# Nanobody mutations against a fatty acid hydroxylase domain-containing protein

Target, a fatty acid hydroxylase domain-containing protein from Myxococcota: MIGIPIGLVYSNACEWFIHRHVLHGQGRKKGSAWSFHWHEHHRLTRRHGFRDPNYERSMWGWHAQGKEALGVTMLAAAHLPLLPIAPFFTATVCYGAIRYHRAHKRAHLDPDWAREHLPWHYDHHMGPNQEANWCVTRPWFDHLMGTREPYAGTSREARDRARHSPGKTAC

Starting nanobody, numbered sequentially along the chain: DVQLVESGGGLVQPGGSLRLSCAASESIASFSLMAWYRQGPGEQRELVAVILSNGVADYADSVKGRFTISRDNAKNMVYLLMSNLRPEDTAVYYCNRDKYGPWGQGTQVTVSS

Backbone model:
């Protein structure tokens, strides 16, 4: 049973680490296998008010959602050899992978829901510093590592949203 | 789609006040933002004021200090209190959530000496 709380903390730490160092660190390079995150997903979400149109499509395609689904699946599968010796931890990690993908997809299809339930992830994409707010499902490691920078509900958000007019929209 | 109906416009002298109302057909409590826009004759629609779901608001520079946006989630209403009105505030005023059209008929505000 101790494997469940350890698995939850580990999964949140993985969100923080992989998002920061792999998806952003390696993903900024246009030739990288991770480039879909910075060069496609971030660009689309800031252009479309946090929505990413790729999440309206089938997850089984060669686009940002499909590459995410593959990456999350492979990460969870890499932990399966631990089943004989840490069954609760391994099950928790696999659950975390499913929860991550479902929460992330829902967030980018429903910005009002995301702003209310996953504000740290909304803040990651829509705030002034896209190199902060690394966690997705829970903000634990952003708080621990000092990388939580609030944006939703602030005067800065109001000001940024006020600039968005029908005649000035980039899309 | 949520239907939004604007009202409260009229003819007013410079320096006067009006309160515009926006009635929503659905609950607005979960909307991240409600806003007022205005469009003068031959001009593009411009943003006037925004209010977030938590009540935090901001304004276009041309109306800051004179206009106040508010929301009443229990009544599904958004308000724009306009004070110290000027002839350049003459426009049709529209309420919308942070979405691209469709726009309603709006409410005409005319400020003339």
């Amino acid at each position: 049973m101790i494997g469940i709380p350890i698995g939850l903390v580990y999964s949140n730490a993985c969100e923080w680490f992989i998002h920061r160092h792999v998806l952003h660190g390696q993903g900024r390079k246009k030739g990288s296998a991770w480039s879909f995150h910075w060069h496609e997903h971030h660009r689309l979400t800031r252009r479309h008010g946090f929505r990413d149109p790729n999440y309206e499509r089938s997850m089984w395609g060669w686009h940002a959602q499909g590459k995410e689904a593959l990456g999350v699946t492979m990460l969870a599968a890499a932990h399966l050899p631990l089943l004989p010796i840490a069954p609760f931890f391994t099950a928790t990690v696999c659950y975390g992978a499913i929860r991550y993908h479902r929460a992330h997809k829902r967030a980018h299809l429903d910005p009002d829901w995301a702003r209310e339930h996953l504000p740290w992830h909304y803040d990651h994409h829509m705030g002034p510093n896209q190199e902060a707010n690394w966690c997705v499902t829970r903000p634990w490691f952003d708080h621990l590592m000092g990388t939580r920078e609030p944006y939703a509900g602030t005067s800065r958000e109001a000001r940024d949203r006020a600039r968005h007019s029908p005649g000035k929209t980039a899309c | 789609d949520v239907q939004l109906v604007e009202s409260g416009g009229g003819l007013v002298q410079p320096g006067g006040s009006l309160r515009l109302s926006c009635a929503a057909s659905e609950s607005i409590a979960s909307f991240s933002l409600m806003a007022w826009y205005r469009q003068g004759p031959g001009e593009q629609r411009e943003l006037v004021a925004v209010i977030l779901s938590n009540g935090v608001a901001d304004y276009a520079d041309s109306v800051k200090g004179r206009f106040t946006i508010s929301r009443d989630n229990a009544k599904n209403m958004v308000y724009l209190l306009m004070s110290n009105l000027r002839p350049e505030d003459t426009a049709v005023y529209y309420c919308n959530r942070d979405k691209y059209g469709p726009w309603g008929q709006g409410t005409q505000v005319t400020v003339s000496s």

All structures and binding changes described here are computed predictions, not measurements.

## CDR3 position 100

Q: How does Y100D, in the binder's CDR3, affect the starting design?

A: It is predicted to be beneficial. Neither the aromatic tyrosine nor the small, acidic aspartate holds a steady contact with the target, so contacts do not explain the gain. This variant becomes the template, the best design so far, on which further mutations are made.

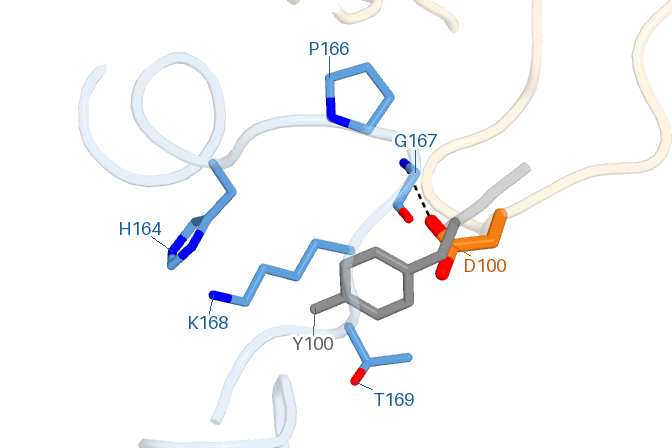
Y100D near target His164, Pro166 and Lys168, with the old side chain gray, the new one orange and target residues blue. The close-ups each come from a single predicted structure, whose polar contacts are dashed; some don't hold up in repeat predictions, and the text doesn't count them.

## CDR1 and CDR2

Q: What happens when S32R in CDR1 is combined with V50I in CDR2?

A: Predicted binding is greatly reduced. In the template, Ser32 rests against target Arg115, and Val50 against Ala158 and Ala162 of a target helix. The variant has no reliable docking arrangement. Arginine could repel Arg115, and isoleucine could crowd the alanines, but their effects cannot be separated.

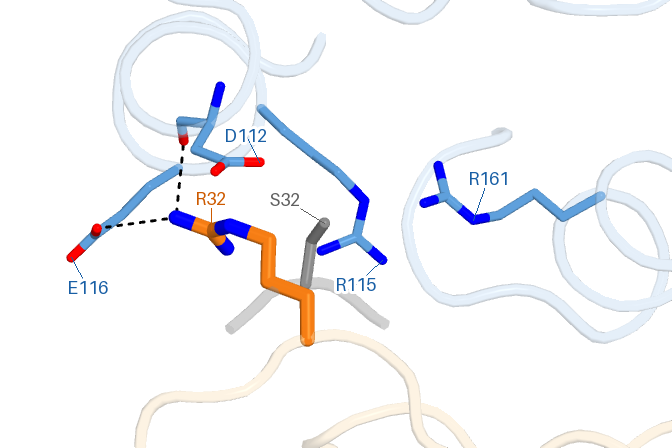
S32R with target Asp112, Arg115, Glu116 and Arg161.

Q: How does L52M, in CDR2, compare with the template?

A: Predicted affinity is lower. Binder Leu52 lies against target Gly153, Glu157 and Ala158, where a loop meets the helix. Methionine keeps Gly153 and Ala158 but loses Glu157, suggesting that its flexible, unbranched chain fits less snugly.

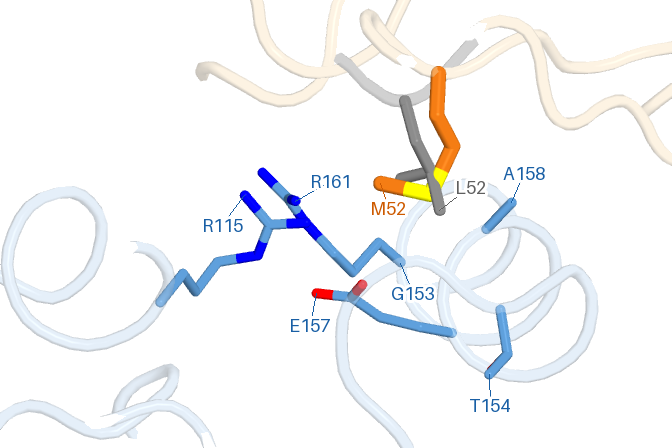
L52M with target Gly153, Glu157 and Ala158.

Q: What about L52V at the same position?

A: This is predicted to be severely damaging, and the binder can no longer be placed with confidence. Valine is hydrophobic too, but it is shorter and branches closer to the backbone, so it may fail to reach the surface that leucine covers.

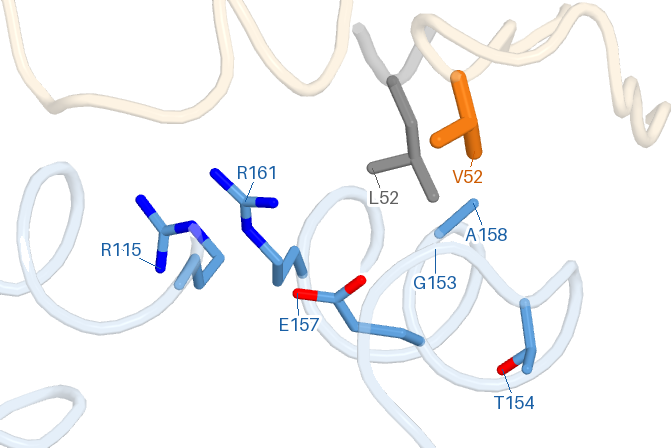
L52V with target Gly153, Glu157 and Ala158.

Q: What is the effect of S32F on its own?

A: It is predicted to be deleterious. Binder Ser32 touches target Arg115, whereas the phenylalanine variant has no dependable placement. A bulky ring may be hard to accommodate where a small, polar side chain sat. The template still carries only Y100D.

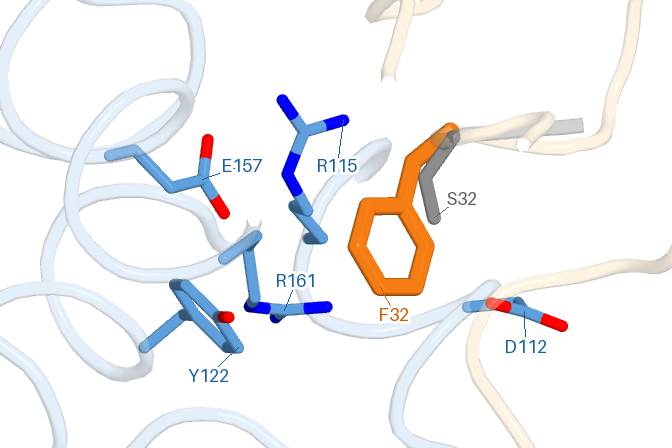
S32F with target Asp112, Arg115 and Arg161.

## CDR3 positions 99 and 100

Q: What does K99P do in CDR3?

A: Predicted binding is improved. Lys99 has no lasting target contact, but proline nestles against target Ala162, Arg163, His164 and Ser165, where the helix gives way to a loop. The binder shifts: its Leu33 reaches Ala162, and its Asp100 gains a hydrogen bond to Ser165 and a salt bridge to Lys168. Binder Asp98 loses its salt bridge to target Arg161. Proline may help by stiffening CDR3 while offering a compact nonpolar surface. K99P joins the template.

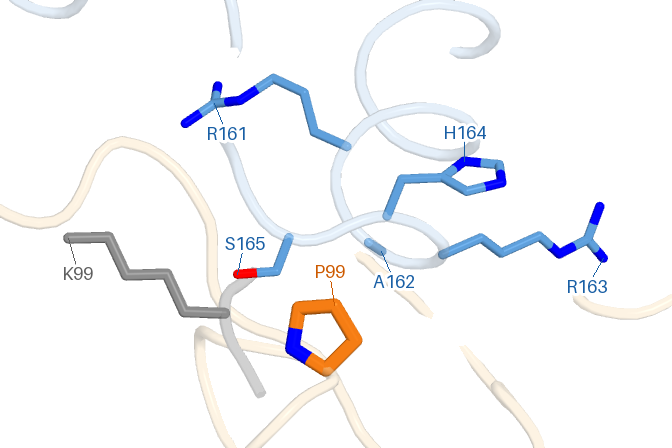
K99P with target Ala162, Arg163, His164 and Ser165, the old binder laid onto the new pose.

Q: How does P99E fare at that position?

A: Predicted affinity is much lower, and no credible binding arrangement emerges. Glutamate might seem a match for target Arg163, but it gives up the ring that lies along Ala162 to Ser165. Shape and rigidity appear to matter more here than charge pairing.

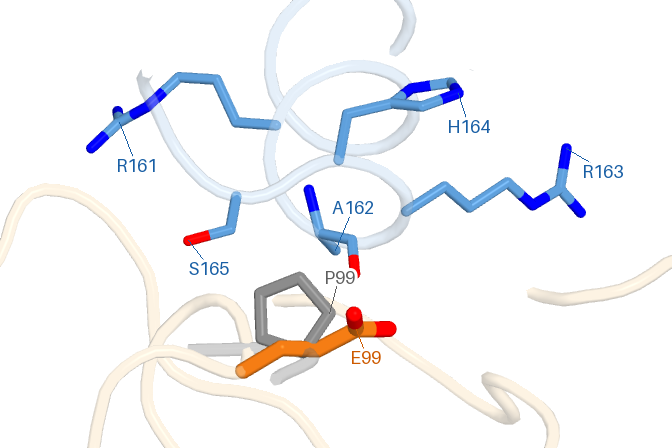
P99E with target Arg161 through Ser165, the variant laid onto the earlier design's pose.

Q: What follows from D100E, which lengthens the acidic side chain?

A: It is predicted to be neutral. Glutamate retains the salt bridge to target Lys168 and still touches Ser165, although the hydrogen bond to that serine is gone. That bond therefore seems dispensable. The template keeps Asp100.

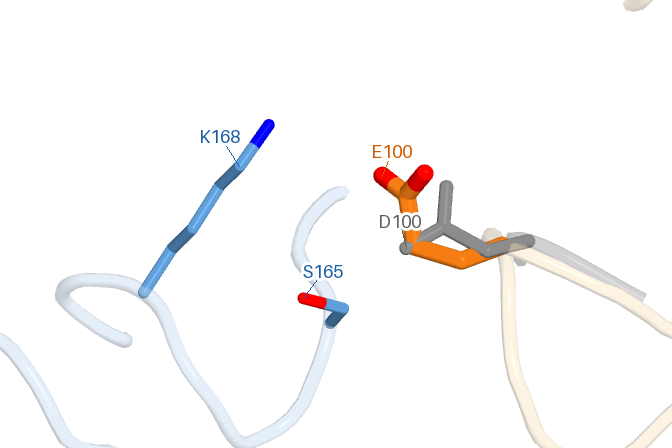
D100E with target Ser165 and Lys168.

## Across the three binding loops

Q: What does L52Y, an aromatic substitution in CDR2, do?

A: Predicted binding is sharply reduced. Leu52 now sits against target Gly153 and Ala158, and with tyrosine the docking becomes uncertain. The ring may be too large for a close fit against these small residues.

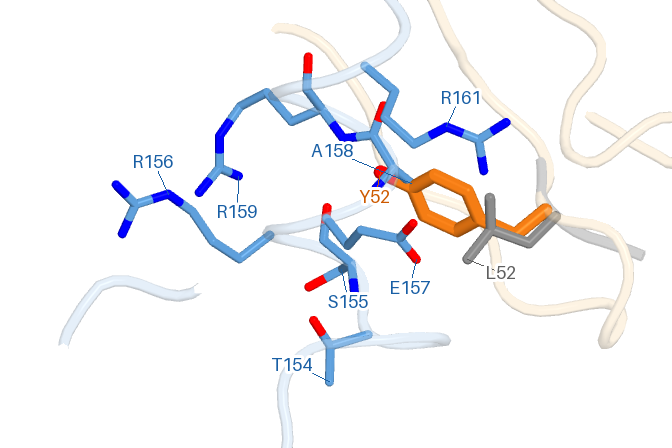
L52Y with target Thr154, Glu157, Ala158 and Arg161, the variant laid onto the earlier design's pose.

Q: What results from pairing L33D in CDR1 with D100L in CDR3?

A: The pair is predicted to be highly deleterious, leaving no trustworthy model of the complex. Aspartate puts a charge where binder Leu33 meets target Arg161 and Ala162. Leucine at 100 can form neither the hydrogen bond to Ser165 nor the salt bridge to Lys168. Either mutation, or both, could be responsible.

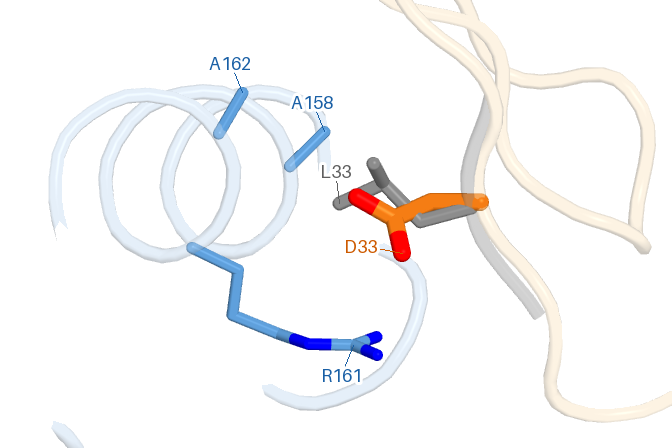
L33D with target Ala158, Arg161 and Ala162, the variant laid onto the earlier design's pose.

Q: How does P99I compare with the template?

A: Predicted affinity is lower. Isoleucine touches target His164 and Pro166 instead of the stretch from Ala162 to Ser165, and the binder moves. Its Ser32 gains a hydrogen bond to Asp112 and contact with Arg115, while its Leu52 regains Glu157. However, binder Leu33 leaves Ala162, framework Tyr37 loses its hydrogen bond to the Ala162 backbone, and framework Leu47 leaves Arg163. Hydrophobicity alone apparently cannot replace proline's hold on the helix end.

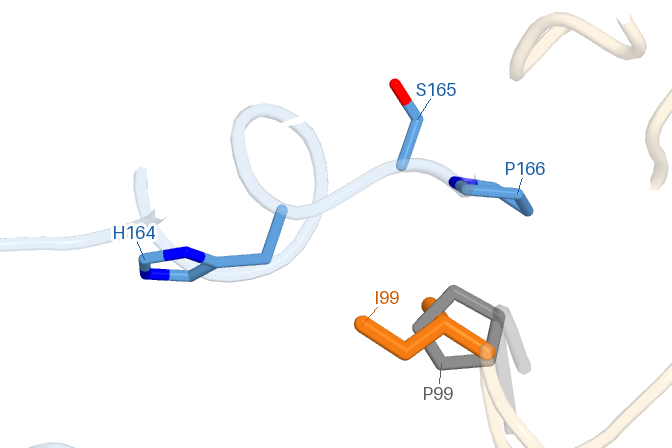
P99I with target His164, Ser165 and Pro166, the old binder laid onto the new pose.

Q: What happens with A57V in CDR2 together with D100Y in CDR3?

A: The combination is predicted to be advantageous. Binder residue 57 only grazes target Ser155, as either alanine or valine. Tyr100 gives up the salt bridge but spreads across target His164, Lys168, Thr169 and Ala170, and hydrogen-bonds to the Ser165 backbone. Binder Leu47 loses contact with Arg163.

This restores the starting tyrosine, which originally had no steady contact, so the shift accompanying Pro99 may have brought the target loop within its reach. The broader contact plausibly explains the gain, but neither mutation is tested alone on this template. Both are carried forward.

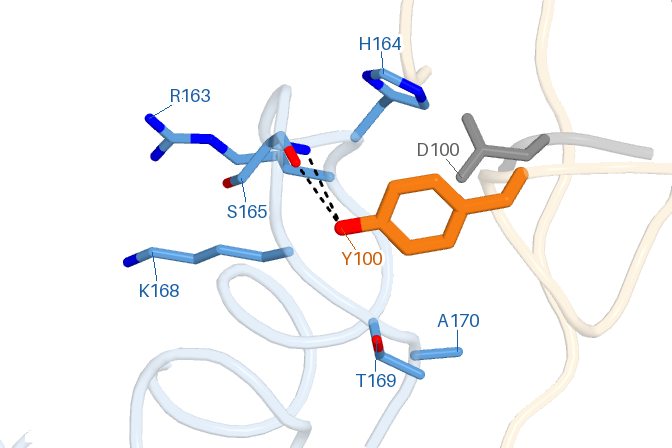
D100Y with target His164, Ser165, Lys168, Thr169 and Ala170.

Q: What does P99R do to this template?

A: It is predicted to be very damaging. Pro99 contacts target Ala162, Arg163 and His164, whereas arginine touches only Ser165. Binder Leu47 regains Arg163, but Leu33 loses Ala162, and Tyr100 loses His164 and Ala170. A long, positive side chain probably suits this arginine-rich stretch poorly, and proline seems to support its neighbours' contacts as well.

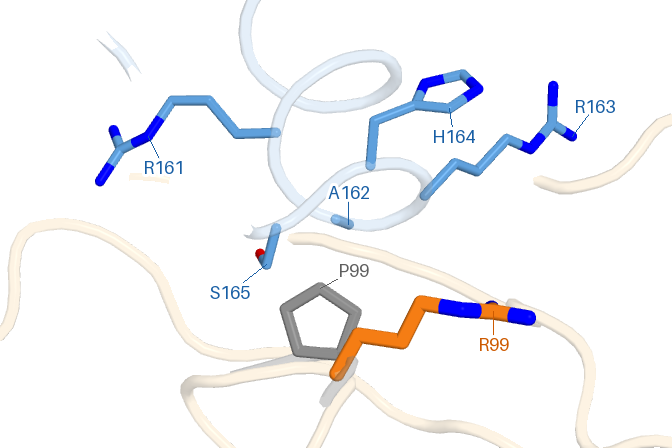
P99R with target Arg161, Ala162, Arg163, His164 and Ser165.

## Binder positions 33 and 52

Q: What is the outcome of L33E alone?

A: Predicted affinity is far lower, with no convincing placement of the binder. Glutamate could in principle pair with target Arg161, but Leu33 probably serves as a nonpolar cover for that arginine's hydrocarbon stem and for Ala162. This fits the earlier variant containing L33D.

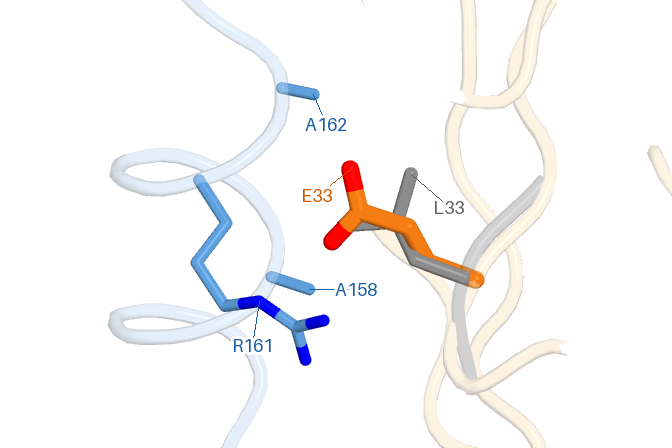
L33E with target Ala158, Arg161 and Ala162, the variant laid onto the earlier design's pose.

Q: How does L52D affect the CDR2 contact?

A: Predicted binding is strongly reduced, and the position of the binder is unresolved. Aspartate branches like leucine but is shorter and charged, and target Gly153 and Ala158 offer no countercharge. Together with the methionine, valine and tyrosine variants, this suggests a need for both leucine's shape and its nonpolar character.

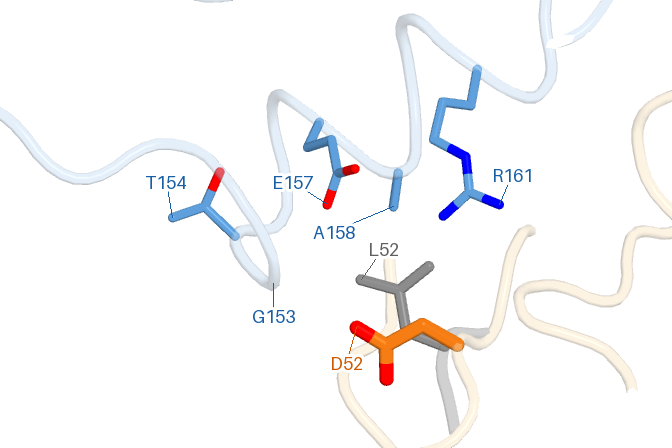
L52D with target Gly153, Glu157 and Ala158, the variant laid onto the earlier design's pose.

## The interface as a whole

The best design overall differs from the start by A57V and K99P: DVQLVESGGGLVQPGGSLRLSCAASESIASFSLMAWYRQGPGEQRELVAVILSNGVVDYADSVKGRFTISRDNAKNMVYLLMSNLRPEDTAVYYCNRDPYGPWGQGTQVTVSS

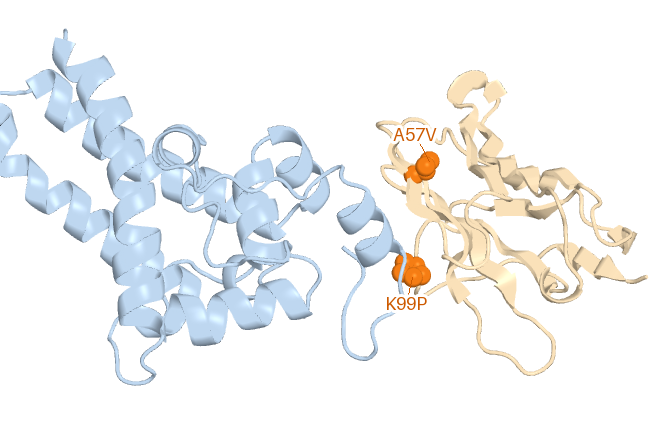
The final complex, with the target pale blue, the binder pale orange and side chains that differ from the start as orange spheres.

Its predicted binding is greatly improved over the start, although confidence in the modelled interface is only moderate.

The predictions favor close nonpolar packing on the target helix around Ala158 and Ala162, supplied by binder Leu33, Leu47, Val50 and Leu52. Polar contacts surround this patch: binder Ser32 hydrogen-bonds to Arg161, Tyr37 and Asn54 hydrogen-bond to the backbones of Ala162 and Gly153 respectively, and Asp58 forms a salt bridge with Arg159. Of these, only Ser32 is varied, and a small side chain appears preferable there.

In CDR3, the predictions favor proline at 99 against the helix end. Beside it, an acid at 100 can pair with target Lys168, but the best design spreads tyrosine over that loop, alongside a Val57 whose contribution is unresolved. They disfavor bulk at 32, acids at 33, and every tested replacement for Leu52 or Pro99. Although this target surface is rich in arginine, the predictions argue against trading a well-fitted nonpolar side chain for a complementary charge.